# Binder edits on the helical face of a PqqD family chaperone

The site posed a mixed chemical problem. Acidic and basic side chains sat close to one another on the target's helices, with small residues and greasy patches between them. A binder therefore had to satisfy charge, fill shallow hollows and cover hydrophobic surface at once. The target was a PqqD family peptide modification chaperone from Alphaproteobacteria, and the binder was an antibody Fv. Both the complexes and the binding outcomes described here were computed from models; nothing was measured.

Target sequence: MTEFFSFVSKAEKIRCRPEEAGNHLLYNPRTDLLHIVDLRGKQIFDLCDGRAIDDVVREGCALFEGTASTVAAQQVLDFLCALKRRDLVVMR

Starting design, heavy (H:) and light (L:) variable domains: VH: QVQLQESGPGLVKPSQTLSLTCTVSGYSSTFVIDWNWIRQHPGKGLEWIGYIDFDGDTYYNPSLKSRVTISRDTSKNQFSLKLSSVTAADTAVYYCARQYYRNYYWGQGTLVTVSS VL: DVVMTQSPLSLPVTLGQPASISCRSSQSLINYFGINSLEWFQQRPGQSPRLLIYGASDRISGVPDRFSGSGSGTDFTLKISRVEAEDVGVYYCYQRLNSPFTFGQGTKLEIK

This is the structural model for those sequences.
Amino acid sequence: MTEFFSFVSKAEKIRCRPEEAGNHLLYNPRTDLLHIVDLRGKQIFDLCDGRAIDDVVREGCALFEGTASTVAAQQVLDFLCALKRRDLVVMR
Amino acid sequence: QVQLQESGPGLVKPSQTLSLTCTVSGYSSTFVIDWNWIRQHPGKGLEWIGYIDFDGDTYYNPSLKSRVTISRDTSKNQFSLKLSSVTAADTAVYYCARQYYRNYYWGQGTLVTVSS
Amino acid sequence: DVVMTQSPLSLPVTLGQPASISCRSSQSLINYFGINSLEWFQQRPGQSPRLLIYGASDRISGVPDRFSGSGSGTDFTLKISRVEAEDVGVYYCYQRLNSPFTFGQGTKLEIK
């Protein structure tokens, strides 16, 4: 999926509300679903501003000190795919 | 399209160093997560040897760690495997593989036989 | 090391019938974001392995929809809804959450 795209942005009209312990609720009005992300998930979501997916992955890996870069990169890619599957981001 | 090709001697004597090069050809301007070596013993399953990642850090299977060196030469689109002090137990088909996003691109594999 | 255990190791199937392959890991494969770091590879006779499924259940582009993956944590399943002649080969589960990254023993699928 992500191998066909270069850039990622937040989808339209996604609502975001902070919760305890750095968690955030993301609400998608098109699906009528709530999704909980932790602080690192919110930070990665905020990186989705139209920048290159490669940059989101590289910057997202920096959030995982003590984790091997290949494992961290895979986790960030997994999260981006999950966001796209939930229509929380768009890729182009 | 990206293609990977292993090269190196197909026959190596015991106690010597097995040396393989993986050459990557075709256009690729996109982010590569890691460059892997994987082997498959005759009639058996796959064994991960190790990788070098996009930061240049290496990680090796502990069963081989003292004998393995993986390196890359980005100017030549190549990465290599050296496995020292080989024995007959190191006879296998050796694959190079490159992770690009969520997919893997594999070489065709090259048989290395360790024999006197 | 994370031990990956496949069952069965040999799987003869009649053409057109379903096939199911089990994979169990000695540790949970759920990553930081709650996604399973479990992959399924197919190796056809004489060929290099190819990735079919990632994240336990997501098909790689170009993989037929008769292939599906399921499971979470330590128990995973690969299913083929209707086996075709081209599906002959060895199937491996693979974890890449904890180094050393490890494969299951492989399941050899054959047409009987």
């Amino acid at each position: 999926m992500t191998e066909f795209f270069s850039f990622v942005s937040k989808a339209e009209k996604i609502r975001c509300r902070p919760e305890e312990a750095g968690n955030h609720l993301l609400y998608n009005p098109r699906t009528d679903l709530l999704h909980i992300v932790d602080l690192r998930g919110k930070q990665i979501f905020d990186l989705c501003d139209g920048r290159a997916i490669d940059d989101v992955v590289r910057e997202g890996c920096a959030l995982f000190e003590g984790t091997a870069s290949t494992v961290a990169a895979q986790q960030v890619l997994d999260f981006l795919c999950a966001l796209k599957r939930r229509d929380l981001v768009v890729m182009r | 399209q990206v293609q990977l090709q292993e090269s190196g001697p197909g026959l190596v004597k015991p106690s010597q160093t097995l040396s393989l090069t993986c050459t990557v050809s075709g256009y690729s301007s996109t982010f590569v997560i890691d460059w892997n070596w994987i082997r498959q013993h005759p009639g058996k399953g796959l064994e991960w040897i190790g990788y070098i990642d996009f930061d240049g850090d290496t990680y090796y299977n502990p069963s081989l760690k003292s004998r393995v060196t993986i390196s890359r030469d980005t100017s030549k689109n190549q990465f290599s495997l050296k496995l020292s002090s080989v024995t007959a137990a190191d006879t296998a088909v050796y694959y190079c593989a490159r992770q690009y996003y969520r997919n893997y691109y594999w070489g065709q594999g090259t048989l290395v036989t360790v024999s006197s | 090391d994370v031990v990956m255990t496949q069952s069965p190791l040999s799987l003869p199937v009649t053409l057109g019938q379903p096939a199911s392959i089990s994979c169990r890991s000695s540790q949970s494969l759920i990553n930081y974001f709650g996604i399973n770091s479990l992959e399924w590879f197919q190796q056809r006779p004489g060929q290099s392995p190819r990735l079919l499924i990632y994240g336990a259940s997501d098909r790689i582009s170009g993989v037929p929809d008769r292939f599906s993956g399921s499971g979470s944590g330590t128990d995973f399943t690969l299913k083929i809804s209707r086996v075709e002649a081209e599906d002959v080969g060895v199937y491996y589960c693979y974890q890449r959450l904890n180094s050393p990254f490890t494969f299951g023993q492989g399941t050899k699928l054959e047409i009987k």

Residues are numbered sequentially along each chain, not by an antibody scheme. In the starting model, the heavy chain covered target D54, T70 and L77, while the light chain reached target D38, F64 and F79. Each mutant was compared with the parent, meaning the best design so far.

## H:Y59->T/H:Y101->I

H:Y59, in CDR-H2, lay against target A68. H:Y101, in CDR-H3, rested on target T2, E3, I53 and L77 and hydrogen-bonded to target D54. Binding to the target was assessed for this double mutant, which was predicted to bind less strongly than the parent. The parent was kept. T59 made no lasting contact. I101 still covered T2, E3 and L77 but lost I53 and the hydrogen bond to D54. A likely reason is that isoleucine cannot hydrogen-bond through its side chain, though the share of each edit was not separated.

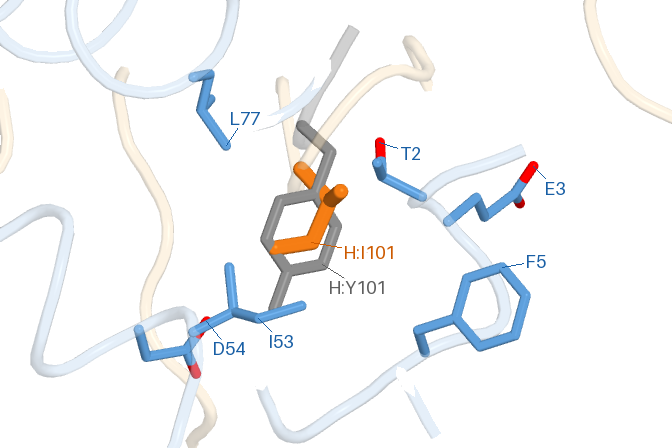
Close-up of H:Y101->I, with the old side chain in gray, the new one in orange and target residues T2, E3, F5, I53, D54 and L77 in blue. Throughout, dashed lines are the polar contacts of just the one model drawn; the text follows the consensus of the predictions, so the two can differ.

## H:Y101->W/L:I35->T

H:Y101 made the contacts just described, including the hydrogen bond to target D54. L:I35, in CDR-L1, sat against target D78. The two edits together seemed, by prediction, to diminish affinity by a large margin, and the parent stayed in place. W101 covered target F4, I53 and L77 but no longer bonded to D54, and T35 only grazed D78. Tryptophan kept the aromatic bulk but not the tyrosine hydroxyl, which may have contributed to the loss.

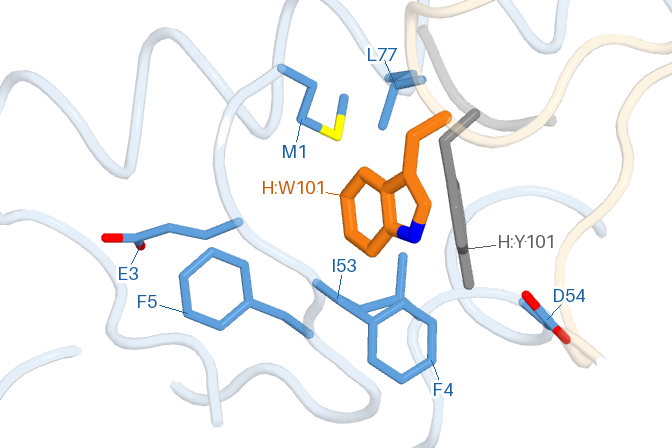
Close-up of H:Y101->W with target residues M1, E3, F4, F5, I53, D54 and L77.

## H:F31->I/H:V32->L

Both positions lie in CDR-H1. F31 rested on target D54, V57 and R58, and its backbone hydrogen-bonded to D54. V32 had no lasting contact. Due to the paired edits, the interaction was predicted to be reinforced, and this mutant became the parent. I31 merely brushed D54 and R58, whereas L32 now lay against D54 and V57. Nearby, H:T30 gained a hydrogen bond to D54, and H:Y51 gained bonds to S69 and the T70 backbone. Leucine's greater reach than valine's offers a plausible reason, although the edits were not tested apart.

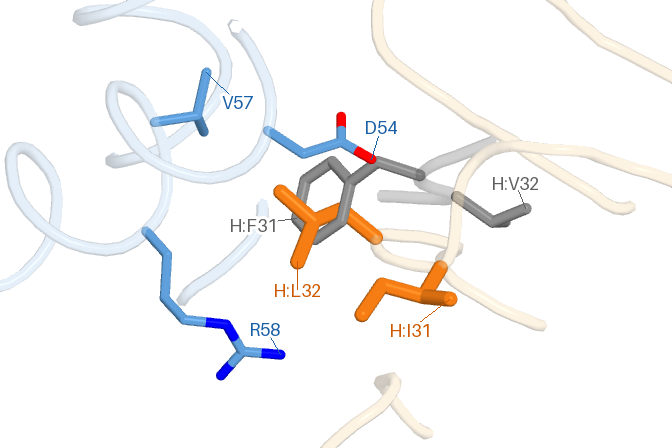
Close-up of H:F31->I and H:V32->L with target residues D54, V57 and R58.

## H:F54->Q/H:Y101->K

In this parent, H:F54 of CDR-H2 rested on target R58. H:Y101 had settled against target Q74, L77, D78 and C81, with a hydrogen bond to D78. The double change seemed to hurt badly in the prediction, and the parent was retained. Q54 found no stable partner. K101 turned to target E3 and the backbone of F5, giving up its earlier contacts. Lysine has no aromatic ring with which to cover L77 and C81, a probable part of the cost.

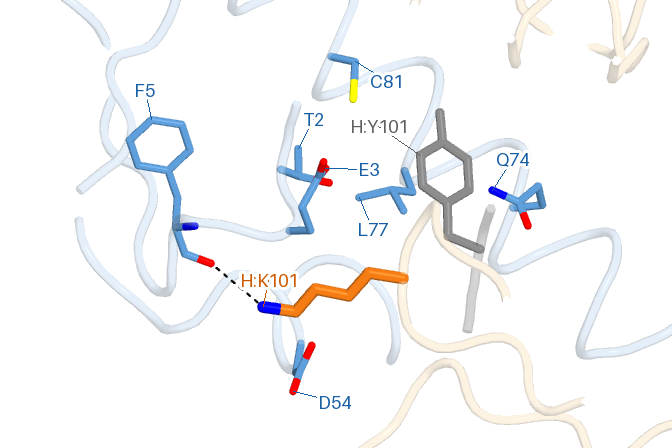
Close-up of H:Y101->K with target residues T2, E3, F5, D54, Q74, L77 and C81.

## H:F54->G/L:L97->A

H:F54 again covered target R58, while L:L97, in CDR-L3, touched target V71 and Q75 only lightly. Binding was assessed for the pair, and the mutant was predicted to bind less strongly than the parent, which remained the reference. G54 contacted nothing, and A97 kept only a faint touch on V71. The hydrogen bonds from H:Y51 to S69 and the T70 backbone also disappeared. Glycine has no side chain to cover the target, which may explain some of the decline.

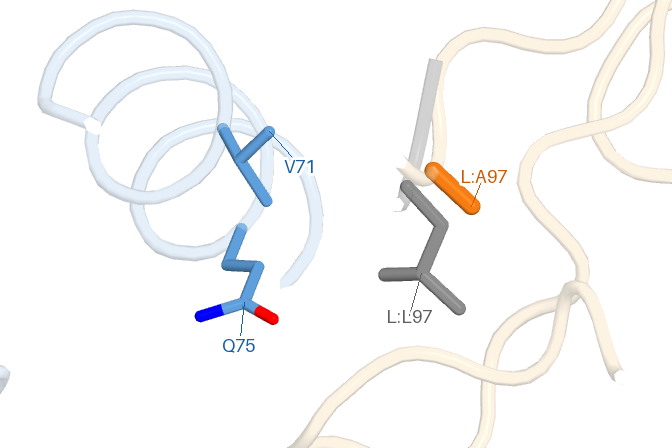
Close-up of L:L97->A with target residues V71 and Q75.

## H:Y100->E/L:R96->T

H:Y100, in CDR-H3, lay on target L77. L:R96, in CDR-L3, hydrogen-bonded to target T70 and Q74. These edits seemed to diminish affinity greatly, according to the prediction, and were not carried forward. The model gave no reliable placement of the mutant, so there were no new contacts to interpret. One possible factor is that charged glutamate suits greasy L77 less well than tyrosine does.

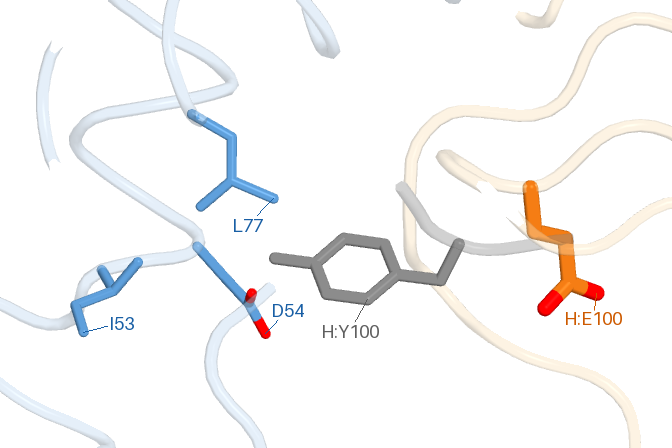
Close-up of H:Y100->E with target residues I53, D54 and L77.

## H:I31->L/H:D34->S/H:Y100->I

H:I31 brushed target D54 and R58, H:D34 of CDR-H1 hydrogen-bonded to target T70, and H:Y100 covered target L77. Due to the three edits, the interaction was predicted to be severely undermined, and the parent was unchanged. The whole binder shifted on the target. L31 rested on D54 and bonded to it through its backbone, S34 touched nothing steadily, and I100 moved to target F4. Serine is shorter than aspartate, which may account for the lost T70 contact, but the shift prevents a clean assignment.

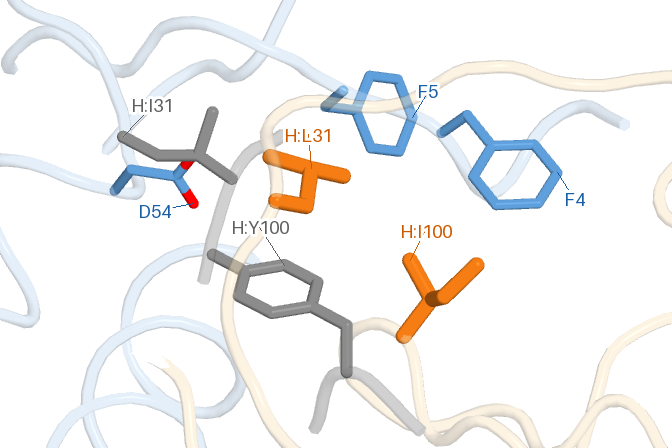
Close-up of H:Y100->I and H:I31->L, with the old binder laid onto the new pose and target residues F4, F5 and D54.

## H:S29->K/H:L32->V

Both edits fell in CDR-H1. S29 made only slight contact with target D54, and L32 lay against target D54 and V57. The paired change seemed to hurt in the prediction, so the parent was kept. K29 still did little more than graze D54. V32 held V57 but let go of D54, and the hydrogen bonds of H:T30 and H:Y51 were lost nearby. Valine's smaller side chain probably covered less of this patch.

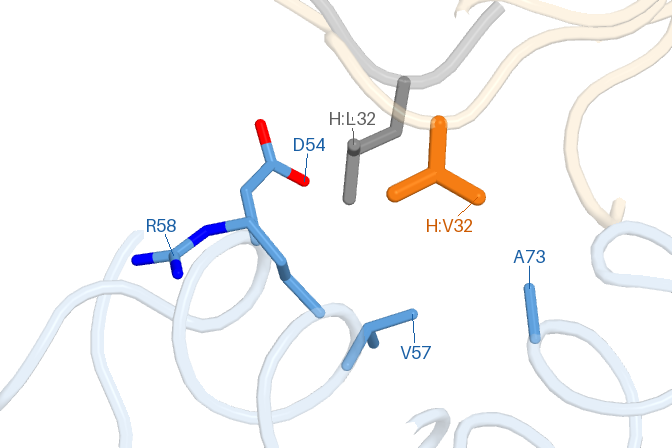
Close-up of H:L32->V with target residues D54, V57, R58 and A73.

## H:I31->F/H:Y59->T/H:R102->A

H:I31 touched target D54 and R58 weakly, H:Y59 rested on target A68 and S69, and H:R102 of CDR-H3 lay against target M1. Binding was assessed for the triple mutant, which was predicted to bind far less strongly than the parent. The parent was retained. F31 did cover D54 and R58, but T59 and A102 had no lasting contacts, and the pose moved. Two large side chains had been replaced by small ones, a likely contributor that cannot be divided among the edits.

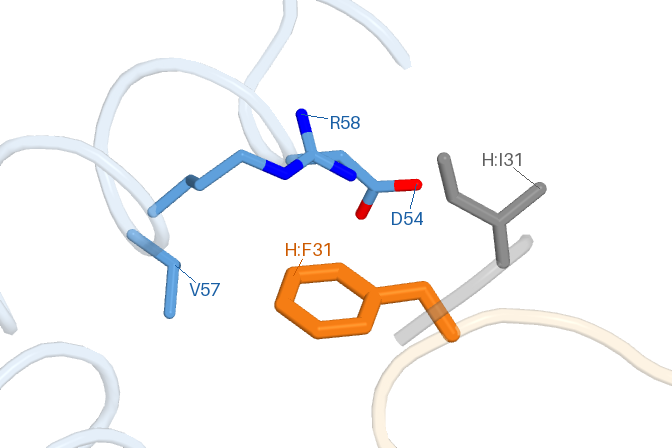
Close-up of H:I31->F with target residues D54, V57 and R58.

## H:T30->F/H:Y101->N

H:T30, in CDR-H1, hydrogen-bonded to target D54. H:Y101 covered target Q74, L77, D78 and C81 and bonded to D78. Together the edits seemed, as predicted, to diminish affinity strongly, and neither was adopted. No dependable pose emerged, so the contacts cannot explain the result. Phenylalanine's inability to hydrogen-bond through its side chain to D54 is one possible cause.

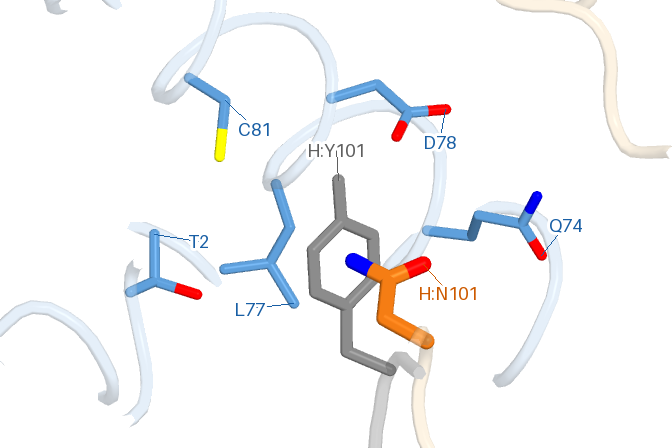
Close-up of H:Y101->N, laid onto the earlier design's pose, with target residues T2, Q74, L77, D78 and C81.

## H:I31->S/L:P100->L

H:I31 still made only weak contact with target D54 and R58, and L:P100, in CDR-L3, had no steady contact. Due to this pair, the interaction was predicted to be reinforced, and the mutant became the new parent. S31 hydrogen-bonded to D54 and R58 through its side chain, and to D54 through its backbone as well. L100 remained without contact. H:F54 gained S69 and A73, while the H:Y51 hydrogen bonds were lost. A small polar residue plausibly suits a spot between an acid and a base, though L100 was not tested separately.

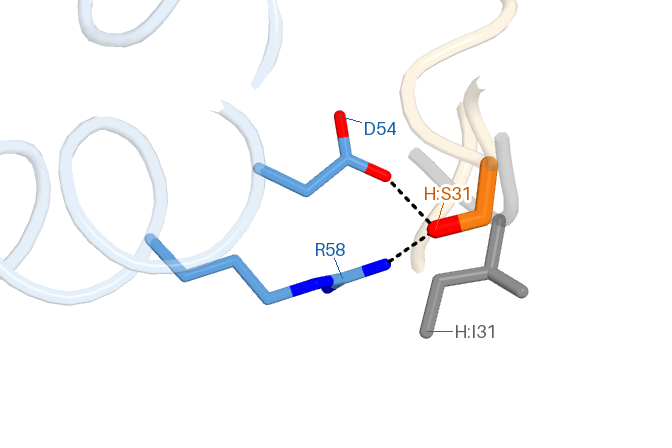
Close-up of H:I31->S with target residues D54 and R58.

## H:T30->L/L:Y32->W

H:T30 hydrogen-bonded to target D54. L:Y32, in CDR-L1, rested on target D38, R40 and F64, with hydrogen bonds to D38 and, through its backbone, to Q75. The double change seemed to hurt severely in the prediction, and the parent stood. L30 turned to target F4. W32 kept R40, F64 and the Q75 backbone bond but lost D38. Both edits removed a hydrogen bond to an acidic target residue, which fits the decline.

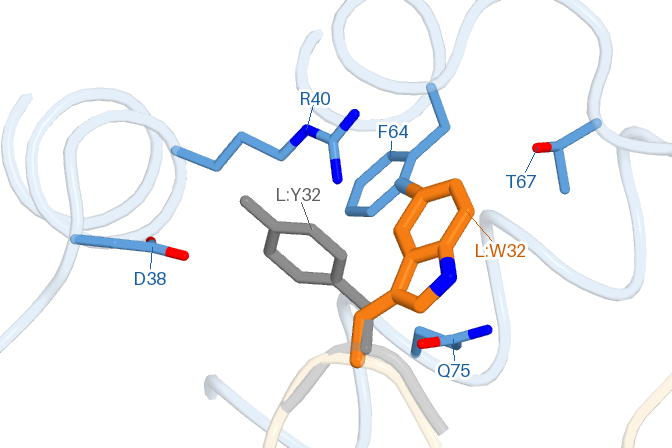
Close-up of L:Y32->W with target residues D38, R40, F64, T67 and Q75.

## H:D34->V/L:N31->G/L:R96->S

H:D34 hydrogen-bonded to target T70. L:N31, in CDR-L1, touched target Q75 and bonded to D78. L:R96 lay on target Q74 and bonded to it through both side chain and backbone. Binding was assessed for the triple mutant, which was predicted to bind more strongly than the parent, and it was carried forward. V34 rested on T70, G31 barely met Q75, and S96 kept only its backbone bond to Q74. H:Q99 gained a bond to Q74, and H:Y100 gained one to T2. Since several direct contacts were lost, the contacts do not fully explain the gain.

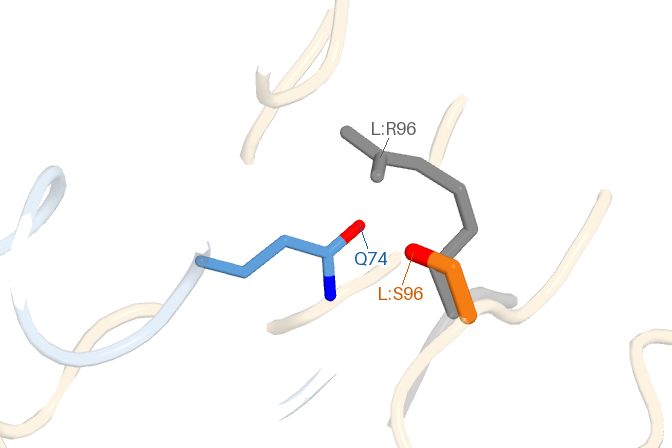
Close-up of L:R96->S with target residue Q74.

## H:T30->K/L:S96->L

H:T30 hydrogen-bonded to target D54, and L:S96 held target Q74 through its backbone. The pair seemed to leave affinity about intact in the prediction, and the parent was not replaced. K30 bonded to the backbone of target F4 and F5 and lay against F4. L96 kept the backbone bond and also covered Q74. Elsewhere, H:Q99 lost its bond to Q74, so new contacts may simply have offset lost ones.

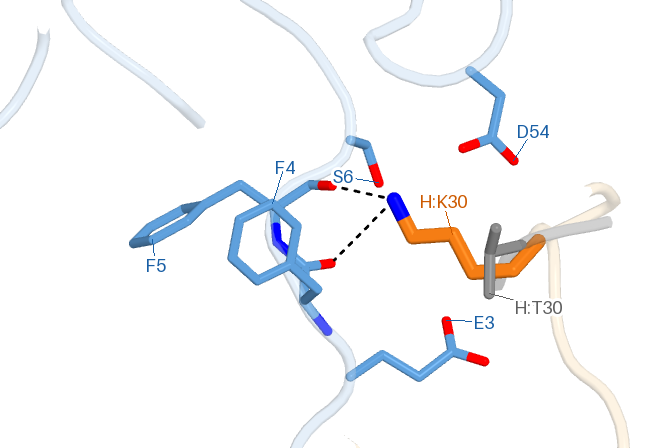
Close-up of H:T30->K with target residues E3, F4, F5, S6 and D54.

## L:F33->M/L:S96->V

L:F33, in CDR-L1, filled a pocket formed by target R40, G41, I44, F64, Q75 and F79. L:S96 again made its backbone bond to target Q74. Due to these edits, the interaction was predicted to be undermined, and the parent was kept. M33 held only F79. V96 preserved the backbone bond and added contact with Q74. Methionine lacks the aromatic ring that had filled the pocket, a likely reason for the loss.

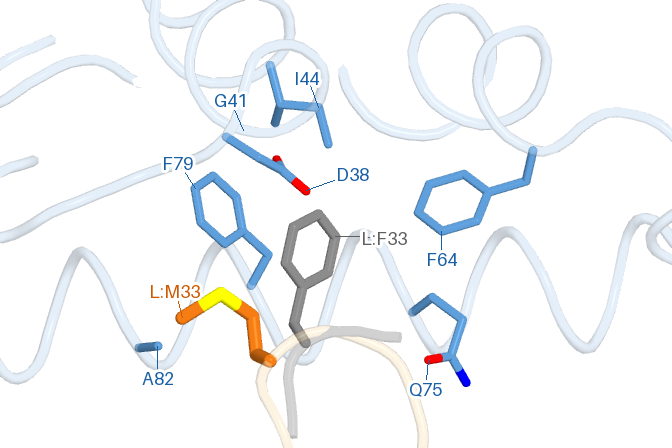
Close-up of L:F33->M with target residues D38, G41, I44, F64, Q75, F79 and A82.

## The best design

The best predicted design was the H:D34->V/L:N31->G/L:R96->S mutant, which also carried H:F31->S, H:V32->L and L:P100->L. It was predicted to bind far more strongly than the starting design.

Final design: VH: QVQLQESGPGLVKPSQTLSLTCTVSGYSSTSLIVWNWIRQHPGKGLEWIGYIDFDGDTYYNPSLKSRVTISRDTSKNQFSLKLSSVTAADTAVYYCARQYYRNYYWGQGTLVTVSS VL: DVVMTQSPLSLPVTLGQPASISCRSSQSLIGYFGINSLEWFQQRPGQSPRLLIYGASDRISGVPDRFSGSGSGTDFTLKISRVEAEDVGVYYCYQSLNSLFTFGQGTKLEIK

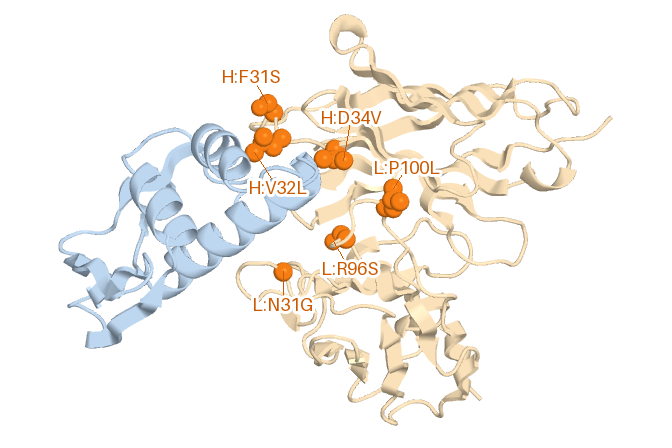
The whole final complex, with the target in pale blue, the binder in pale orange and the side chains that differ from the start as orange spheres.

## What this target wants from a binder

The predictions favored a polar CDR-H1 tip at target D54 and R58. Serine at H:31 and threonine at H:30 met this need; phenylalanine or leucine at H:30 appeared in much weaker mutants, while lysine there was roughly neutral. Leucine at H:32 was favored over valine for covering D54 and V57. At H:34, valine was favored and serine was not, though both were tested only in company.

Tyrosine was favored at H:101. Isoleucine, tryptophan, lysine and asparagine all appeared in weaker mutants, which suggests a need for both an aromatic ring and a hydroxyl. Tyrosine at H:100 and H:59 and phenylalanine at H:54 were also best left alone. On the light chain, the predictions favored tyrosine at L:32, to reach target D38, and phenylalanine at L:33, to fill the pocket around I44 and F79. L:96 worked with a small serine, since its backbone made the contact with Q74.

What to avoid, by these predictions, is trimming the large aromatic residues or trading hydrogen-bonding side chains near the target's acids for purely greasy ones. Every edit was tested alongside at least one other, so each of these preferences remains provisional.